Q: What are the sequences, and how does the starting design sit?

The target, protein archease from Thermocladium: MNEPPFEYADHTADIMIIARGRSLGEAFKNAALGVLNLMYDPTKAMPILSIPVQLSGADLEQLLFNWIDEVIYRFDGEKVAIGNDLEVHVDEGEIKLTAEMRGEPYRPEKHGFRGTIVKAITYHLMRIDRNGLYKIQFVVDI

The starting minibinder: MEELIERIEKAAREAGFSEEEVRKFREFAEEKLRRKGRYLKLFRKLSDEEIKRLAREAKALPNGIYELYSLLKKHVLYELYR

A: The binder's second and third helices and their connecting loop lie against a target helical surface carrying Phe65, Asp69, Glu70 and Tyr73. Its fifth helix runs along target residues Lys119 to Tyr123. All structures and binding effects here are computed predictions, not measurements.

Q: The first trial is p.Arg35Glu/p.Asn63Asp. Binder Arg35, in the second helix, pairs with target Glu70, and loop residue Asn63 rests on target Tyr123. Does the variant gain or lose affinity?

A: It is predicted to lose affinity, with no reliable placement on the target. Glutamate may repel target Glu70, though neither mutation is isolated. The starting design remains the baseline, the design to beat.

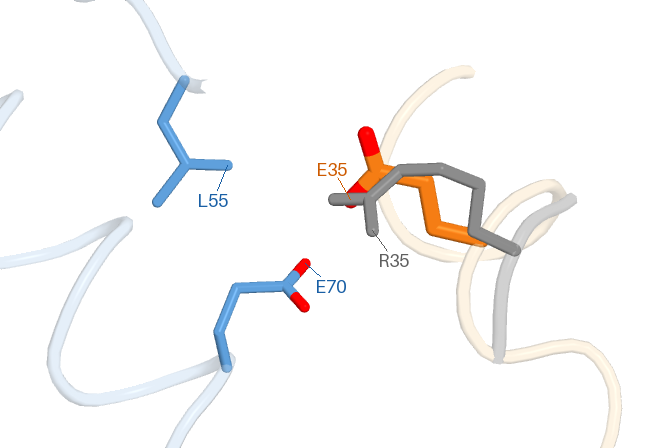
p.Arg35Glu overlaid on the earlier pose near target Leu55 and Glu70, with the old side chain gray, the new orange and target residues blue. These views use one predicted model apiece and draw its polar contacts as dashes; the discussion ignores those that don't recur across predictions.

Q: Binder loop residue Lys36 touches target Tyr73 and forms salt bridges with Asp69 and Glu70. Is p.Lys36Tyr a stronger binder?

A: Yes, predicted to be much stronger, and it becomes the baseline. Tyrosine lies against all three and hydrogen-bonds to target Glu70, while binder Lys32 picks up target Asp69. A broad ring with a polar tip seems to suit this patch.

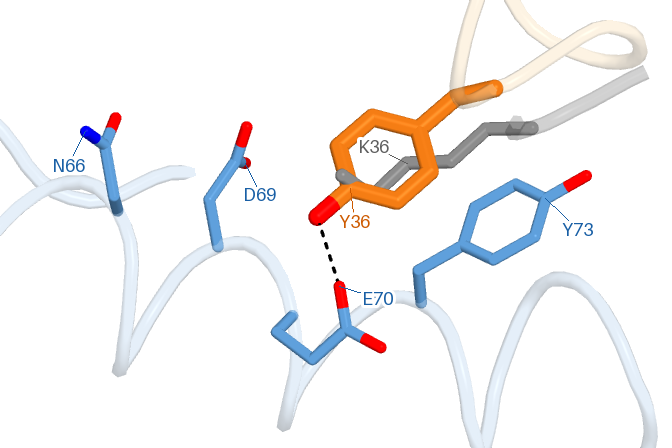
p.Lys36Tyr beside target Asp69, Glu70 and Tyr73.

Q: Binder Phe28, in the second helix, contacts target Gln62 and Phe65. Lys73, in the fifth, pairs with target Asp69 and bonds to the Lys119 backbone. Does p.Phe28Gly/p.Lys73Asp lose affinity?

A: Yes, the predicted loss is large, leaving no dependable pose. Removing the ring or setting an acid against target Asp69 could each be responsible.

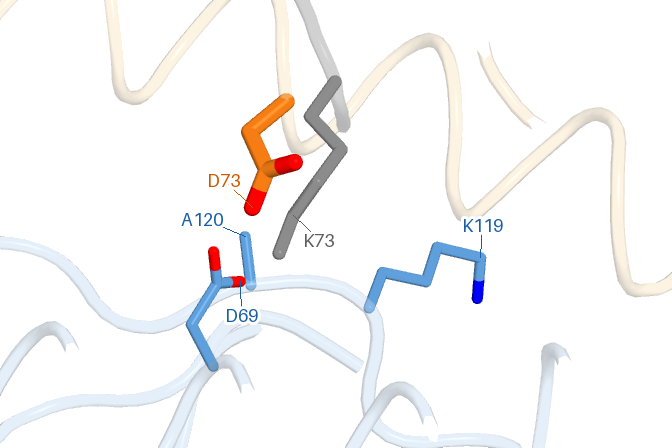
p.Lys73Asp overlaid on the earlier pose near target Asp69 and Lys119.

Q: Does p.Tyr36Leu, replacing the binder's ring against target Asp69, Glu70 and Tyr73, weaken or strengthen binding?

A: It greatly weakens modelled binding. Leucine makes no lasting contact, and binder Arg38 loses target Tyr73 and Asp76. Leucine probably lacks the reach and polar end that lysine and tyrosine share.

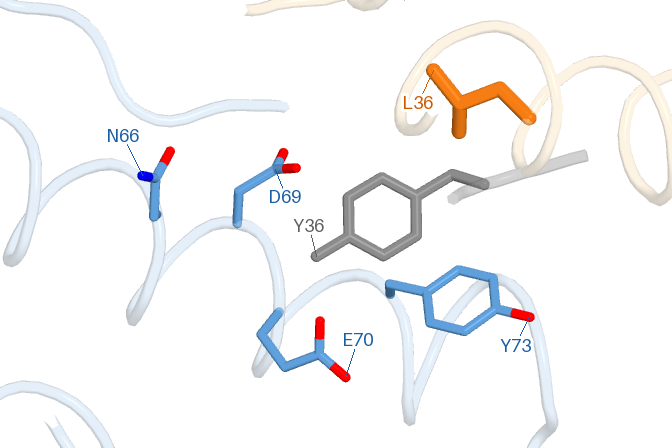
p.Tyr36Leu beside target Asp69, Glu70 and Tyr73.

Q: Binder Arg35 pairs with target Glu70, near Arg74. Does p.Arg35Lys gain or lose affinity?

A: It is predicted to lose a great deal. The salt bridge survives, but binder Arg38 loses its backbone hydrogen bond to target Tyr73. Arginine's shape may matter beyond its charge.

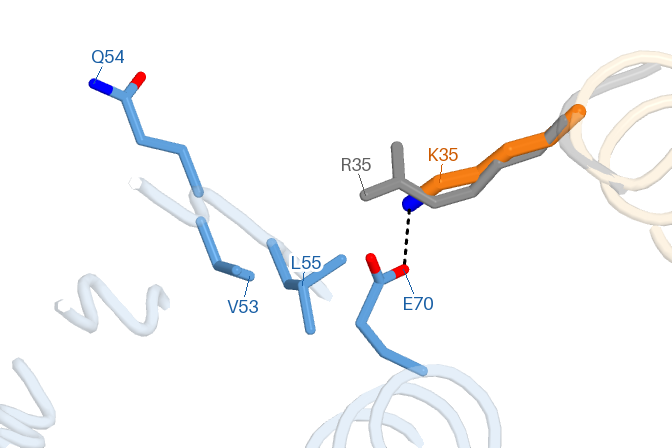
p.Arg35Lys near target Leu55 and Glu70.

Q: Binder Gly37, starting the third helix, grazes target Tyr73, while Leu72, in the fifth, has no lasting contact. Is p.Gly37Pro/p.Leu72Met a stronger binder?

A: Yes, stronger in the prediction, and both mutations enter the baseline. Neither adds contacts itself, but binder Glu67 now bonds to the target Tyr123 backbone, and binder Tyr69 to target Asp69. Proline may steady the helix start, though credit cannot be separated.

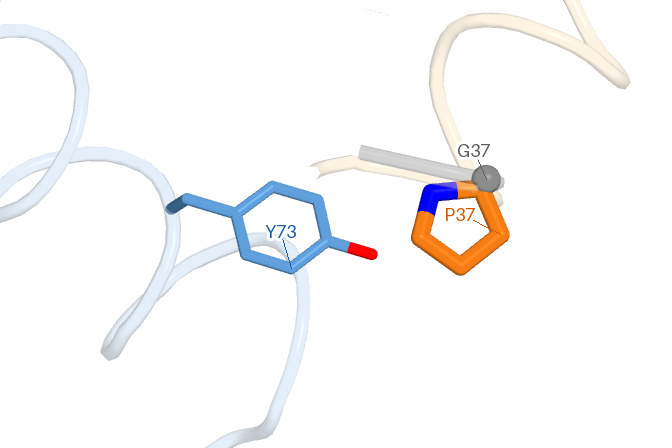
p.Gly37Pro beside target Tyr73.

Q: Binder Lys32, in the second helix, hydrogen-bonds to target Asn66 and pairs with Asp69. Does p.Lys32Met lose affinity?

A: Yes, heavily by the prediction, and its placement becomes uncertain. Methionine is similar in size but uncharged, suggesting that the amine matters.

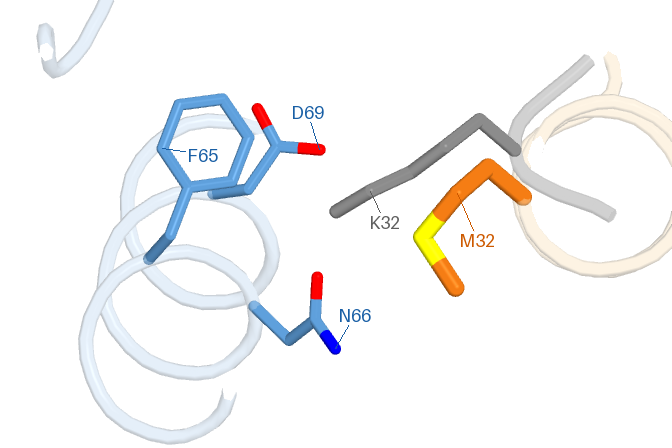
p.Lys32Met near target Phe65, Asn66 and Asp69.

Q: Binder Lys73 links target Asp69 and the Lys119 backbone. Does p.Lys73Ala weaken or strengthen binding?

A: It weakens predicted binding. Alanine only brushes target Lys119, and losing both polar links is the likely cost.

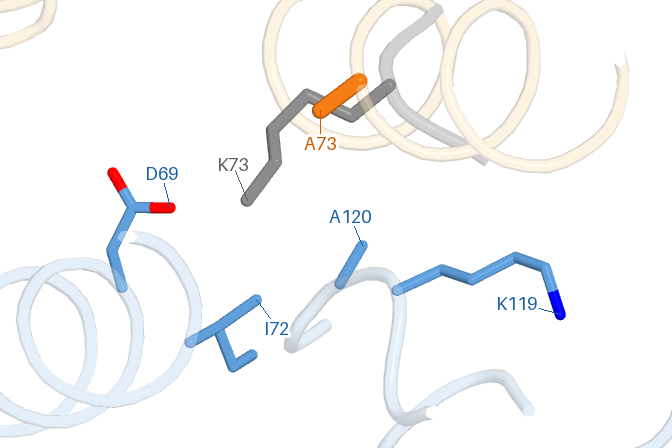
p.Lys73Ala near target Asp69 and Lys119.

Q: Binder Tyr39, in the third helix, leans on target Tyr73. Does p.Tyr39Phe gain or lose affinity?

A: It loses computed affinity. Phenylalanine keeps no stable contact, and binder Tyr36 and Arg38 each lose a hydrogen bond. The hydroxyl may help seat this region, although it had no evident bond to the target.

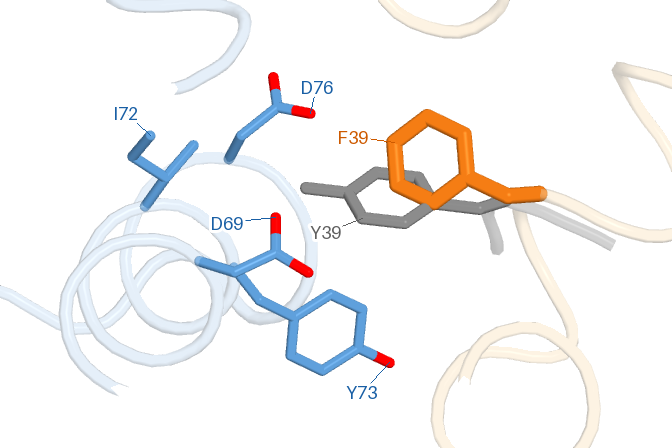
p.Tyr39Phe near target Tyr73 and Asp76.

Q: Binder Asn63 touches target Tyr123, and Glu67, in the fifth helix, bonds to the backbone of target Tyr123 and His124. Is p.Asn63Pro/p.Glu67His a stronger binder?

A: No, it is predicted to be weaker. Both new residues touch target Tyr123, but the backbone bonds disappear. Carboxylate may suit that loop better, though proline could also contribute.

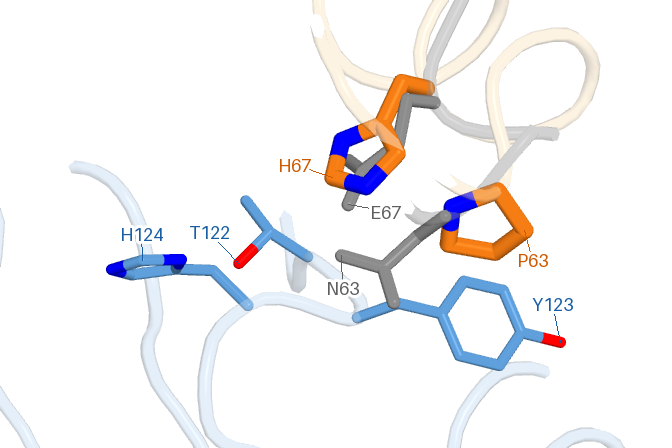
p.Asn63Pro/p.Glu67His beside target Thr122, Tyr123 and His124.

Q: With binder Asn63 on target Tyr123, and binder Lys73 holding target Asp69 and Lys119, does p.Asn63Ser/p.Lys73Glu lose affinity?

A: Yes, a large loss is predicted, without a trustworthy pose. Repulsion from target Asp69 would fit the earlier aspartate result, but both trials include another mutation.

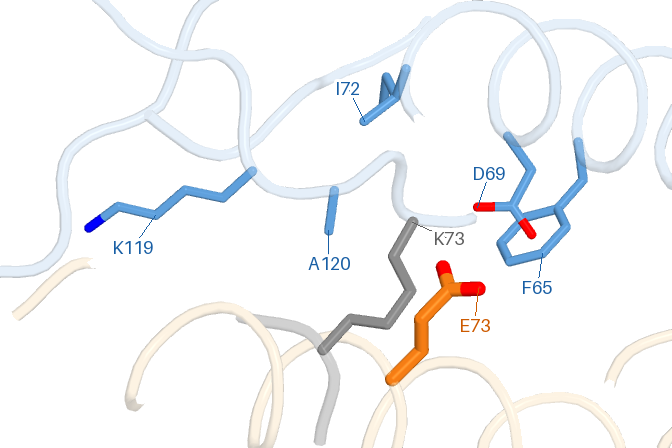
p.Lys73Glu near target Asp69, Lys119 and Ala120.

Q: Binder Arg35 pairs with target Glu70, and Lys74, in the fifth helix, touches target Asp141. Does p.Arg35Lys/p.Lys74Ala weaken or strengthen binding?

A: It weakens modelled binding. Both contacts persist, but binder Arg38 again loses its backbone bond to target Tyr73. That echoes p.Arg35Lys alone, though the baseline has changed and alanine's share is unclear.

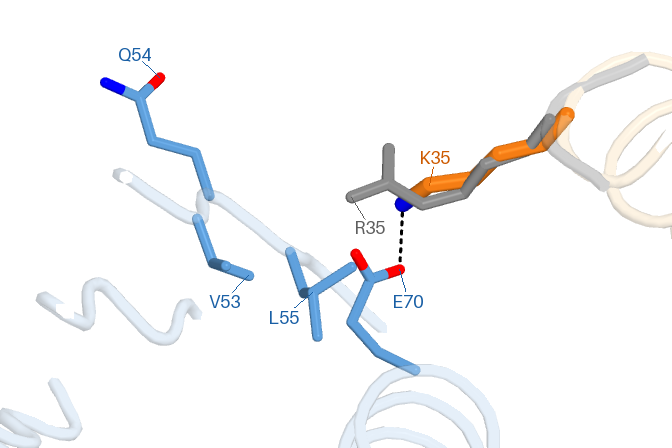
p.Arg35Lys near target Leu55 and Glu70.

Q: Binder Tyr81, late in the fifth helix, lies against target Asp76 and Ile117 and hydrogen-bonds to Asp76 and Lys79. Does p.Tyr81Phe gain or lose affinity?

A: It is expected to lose affinity. Only the contact with target Ile117 remains, so the hydroxyl probably secures the ring among those charged residues.

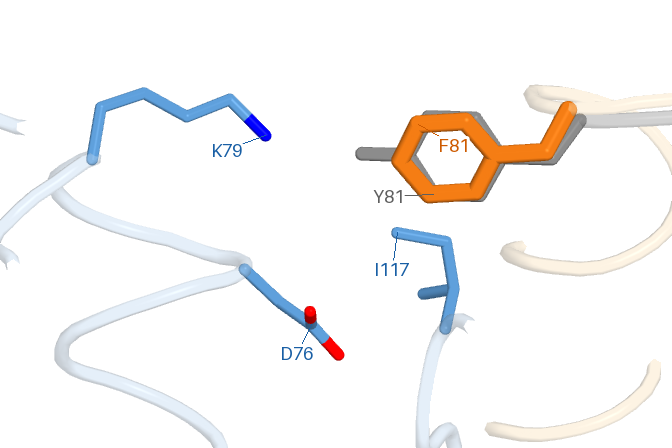
p.Tyr81Phe beside target Asp76, Lys79 and Ile117.

Q: Binder Ala12, in the first helix, makes no regular target contact. Is p.Ala12Met a stronger binder?

A: Yes, it is predicted stronger and becomes the baseline. Methionine also stays off the target, while binder Glu67 gains contact with target Thr122 and binder Lys74 bonds to target Thr12. Any effect seems indirect, and the contacts do not reveal how it arises.

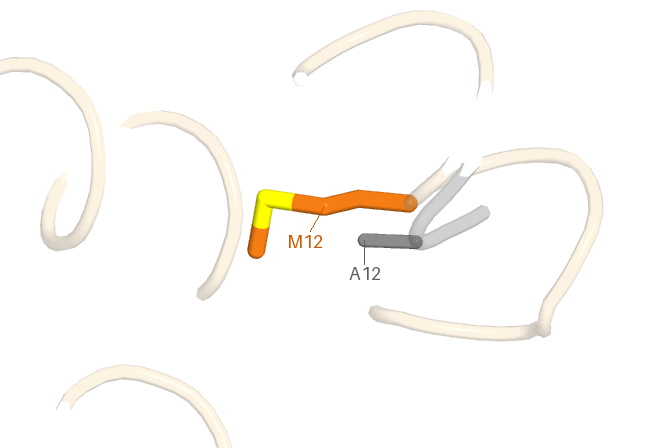
p.Ala12Met, with no target residue close enough to draw.

Q: Binder Pro37 skims target Tyr73, and Ser70, in the fifth helix, bonds to the target Ile121 backbone. Does p.Pro37Leu/p.Ser70Gln lose affinity?

A: Yes, predicted affinity falls sharply. Leu37 makes a backbone bond to target Tyr73. Gln70 trades Ile121 for target Phe65, Asp69 and Ala120, while binder Tyr69 loses Phe65 and Asp69. Glutamine may crowd its neighbor out, but losing proline could matter too.

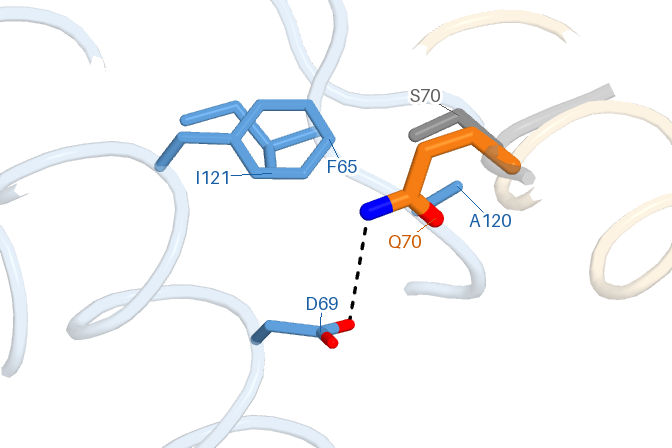
p.Ser70Gln among target Phe65, Asp69, Ala120 and Ile121.

Q: Binder Asn63 meets target Tyr123, and binder Lys73 bridges target Asp69 and Lys119. Does p.Asn63Gln/p.Lys73Leu weaken or strengthen binding?

A: It weakens computed binding. Glutamine keeps target Tyr123, but leucine makes only glancing contacts. As with alanine, the missing amine is the likelier cause.

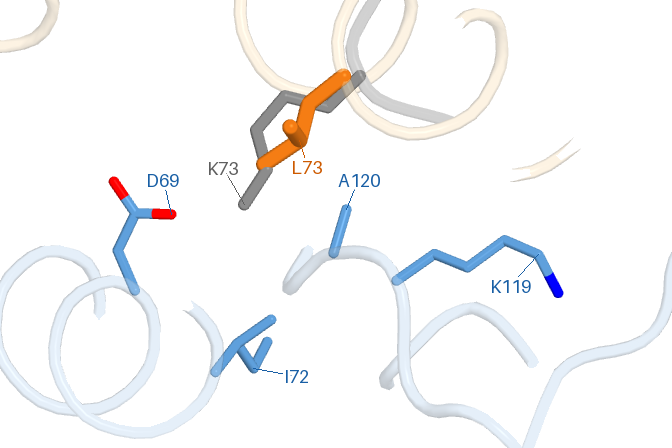
p.Lys73Leu near target Asp69, Lys119 and Ala120.

Q: Binder Leu40, in the third helix, has no sustained target contact. Does p.Leu40Ala gain or lose affinity?

A: Neither: predicted affinity is about the same, and the baseline stays. Alanine also makes no contact, which may explain the tolerance, although binder Lys74 loses its bond to target Thr12.

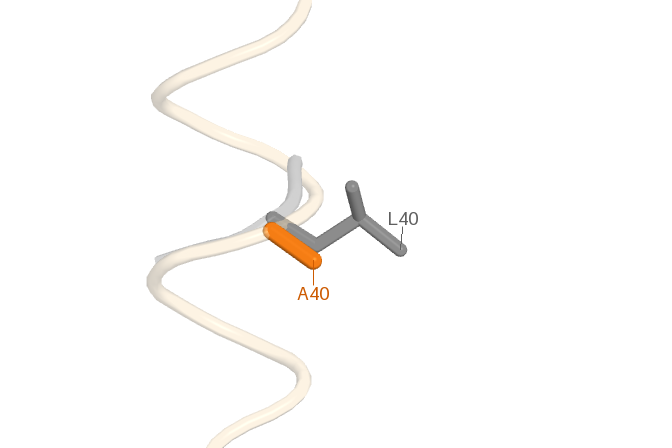
p.Leu40Ala, with no target residue near enough to show.

Q: Which design comes out best overall?

A: The one carrying p.Ala12Met/p.Lys36Tyr/p.Gly37Pro/p.Leu72Met, predicted to bind far better than the start, with a confidently modelled interface.

Its sequence: MEELIERIEKAMREAGFSEEEVRKFREFAEEKLRRYPRYLKLFRKLSDEEIKRLAREAKALPNGIYELYSLMKKHVLYELYR

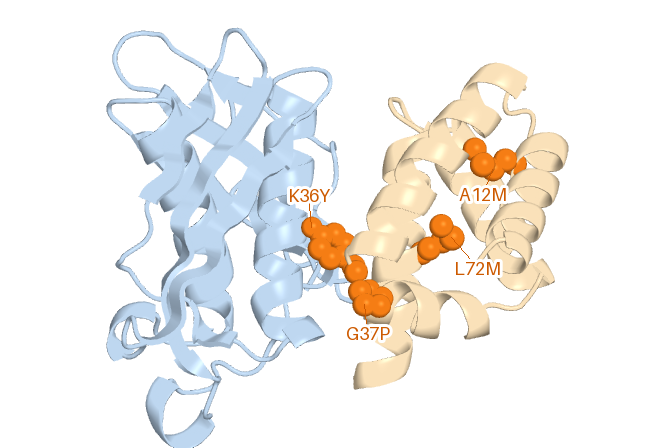
The final complex, with the target pale blue, the binder pale orange and side chains differing from the start as orange spheres.

Q: What does this target want from a binder?

A: The predictions favor positive charge facing its acidic helix: binder Lys32 and Lys73 at target Asp69, and arginine rather than lysine at binder position 35, opposite target Glu70. They favor tyrosine at binder positions 36 and 39 around target Tyr73, and at 81 beside target Asp76. Binder Phe28, Glu67 and the small Ser70 look worth keeping, though each was changed only alongside another mutation. Binder Met12 and the Pro37/Met72 pair seem to help indirectly.

The predictions argue against acids facing target Asp69 or Glu70, removing the tyrosine hydroxyls, and replacing the binder's polar anchors with purely hydrophobic side chains.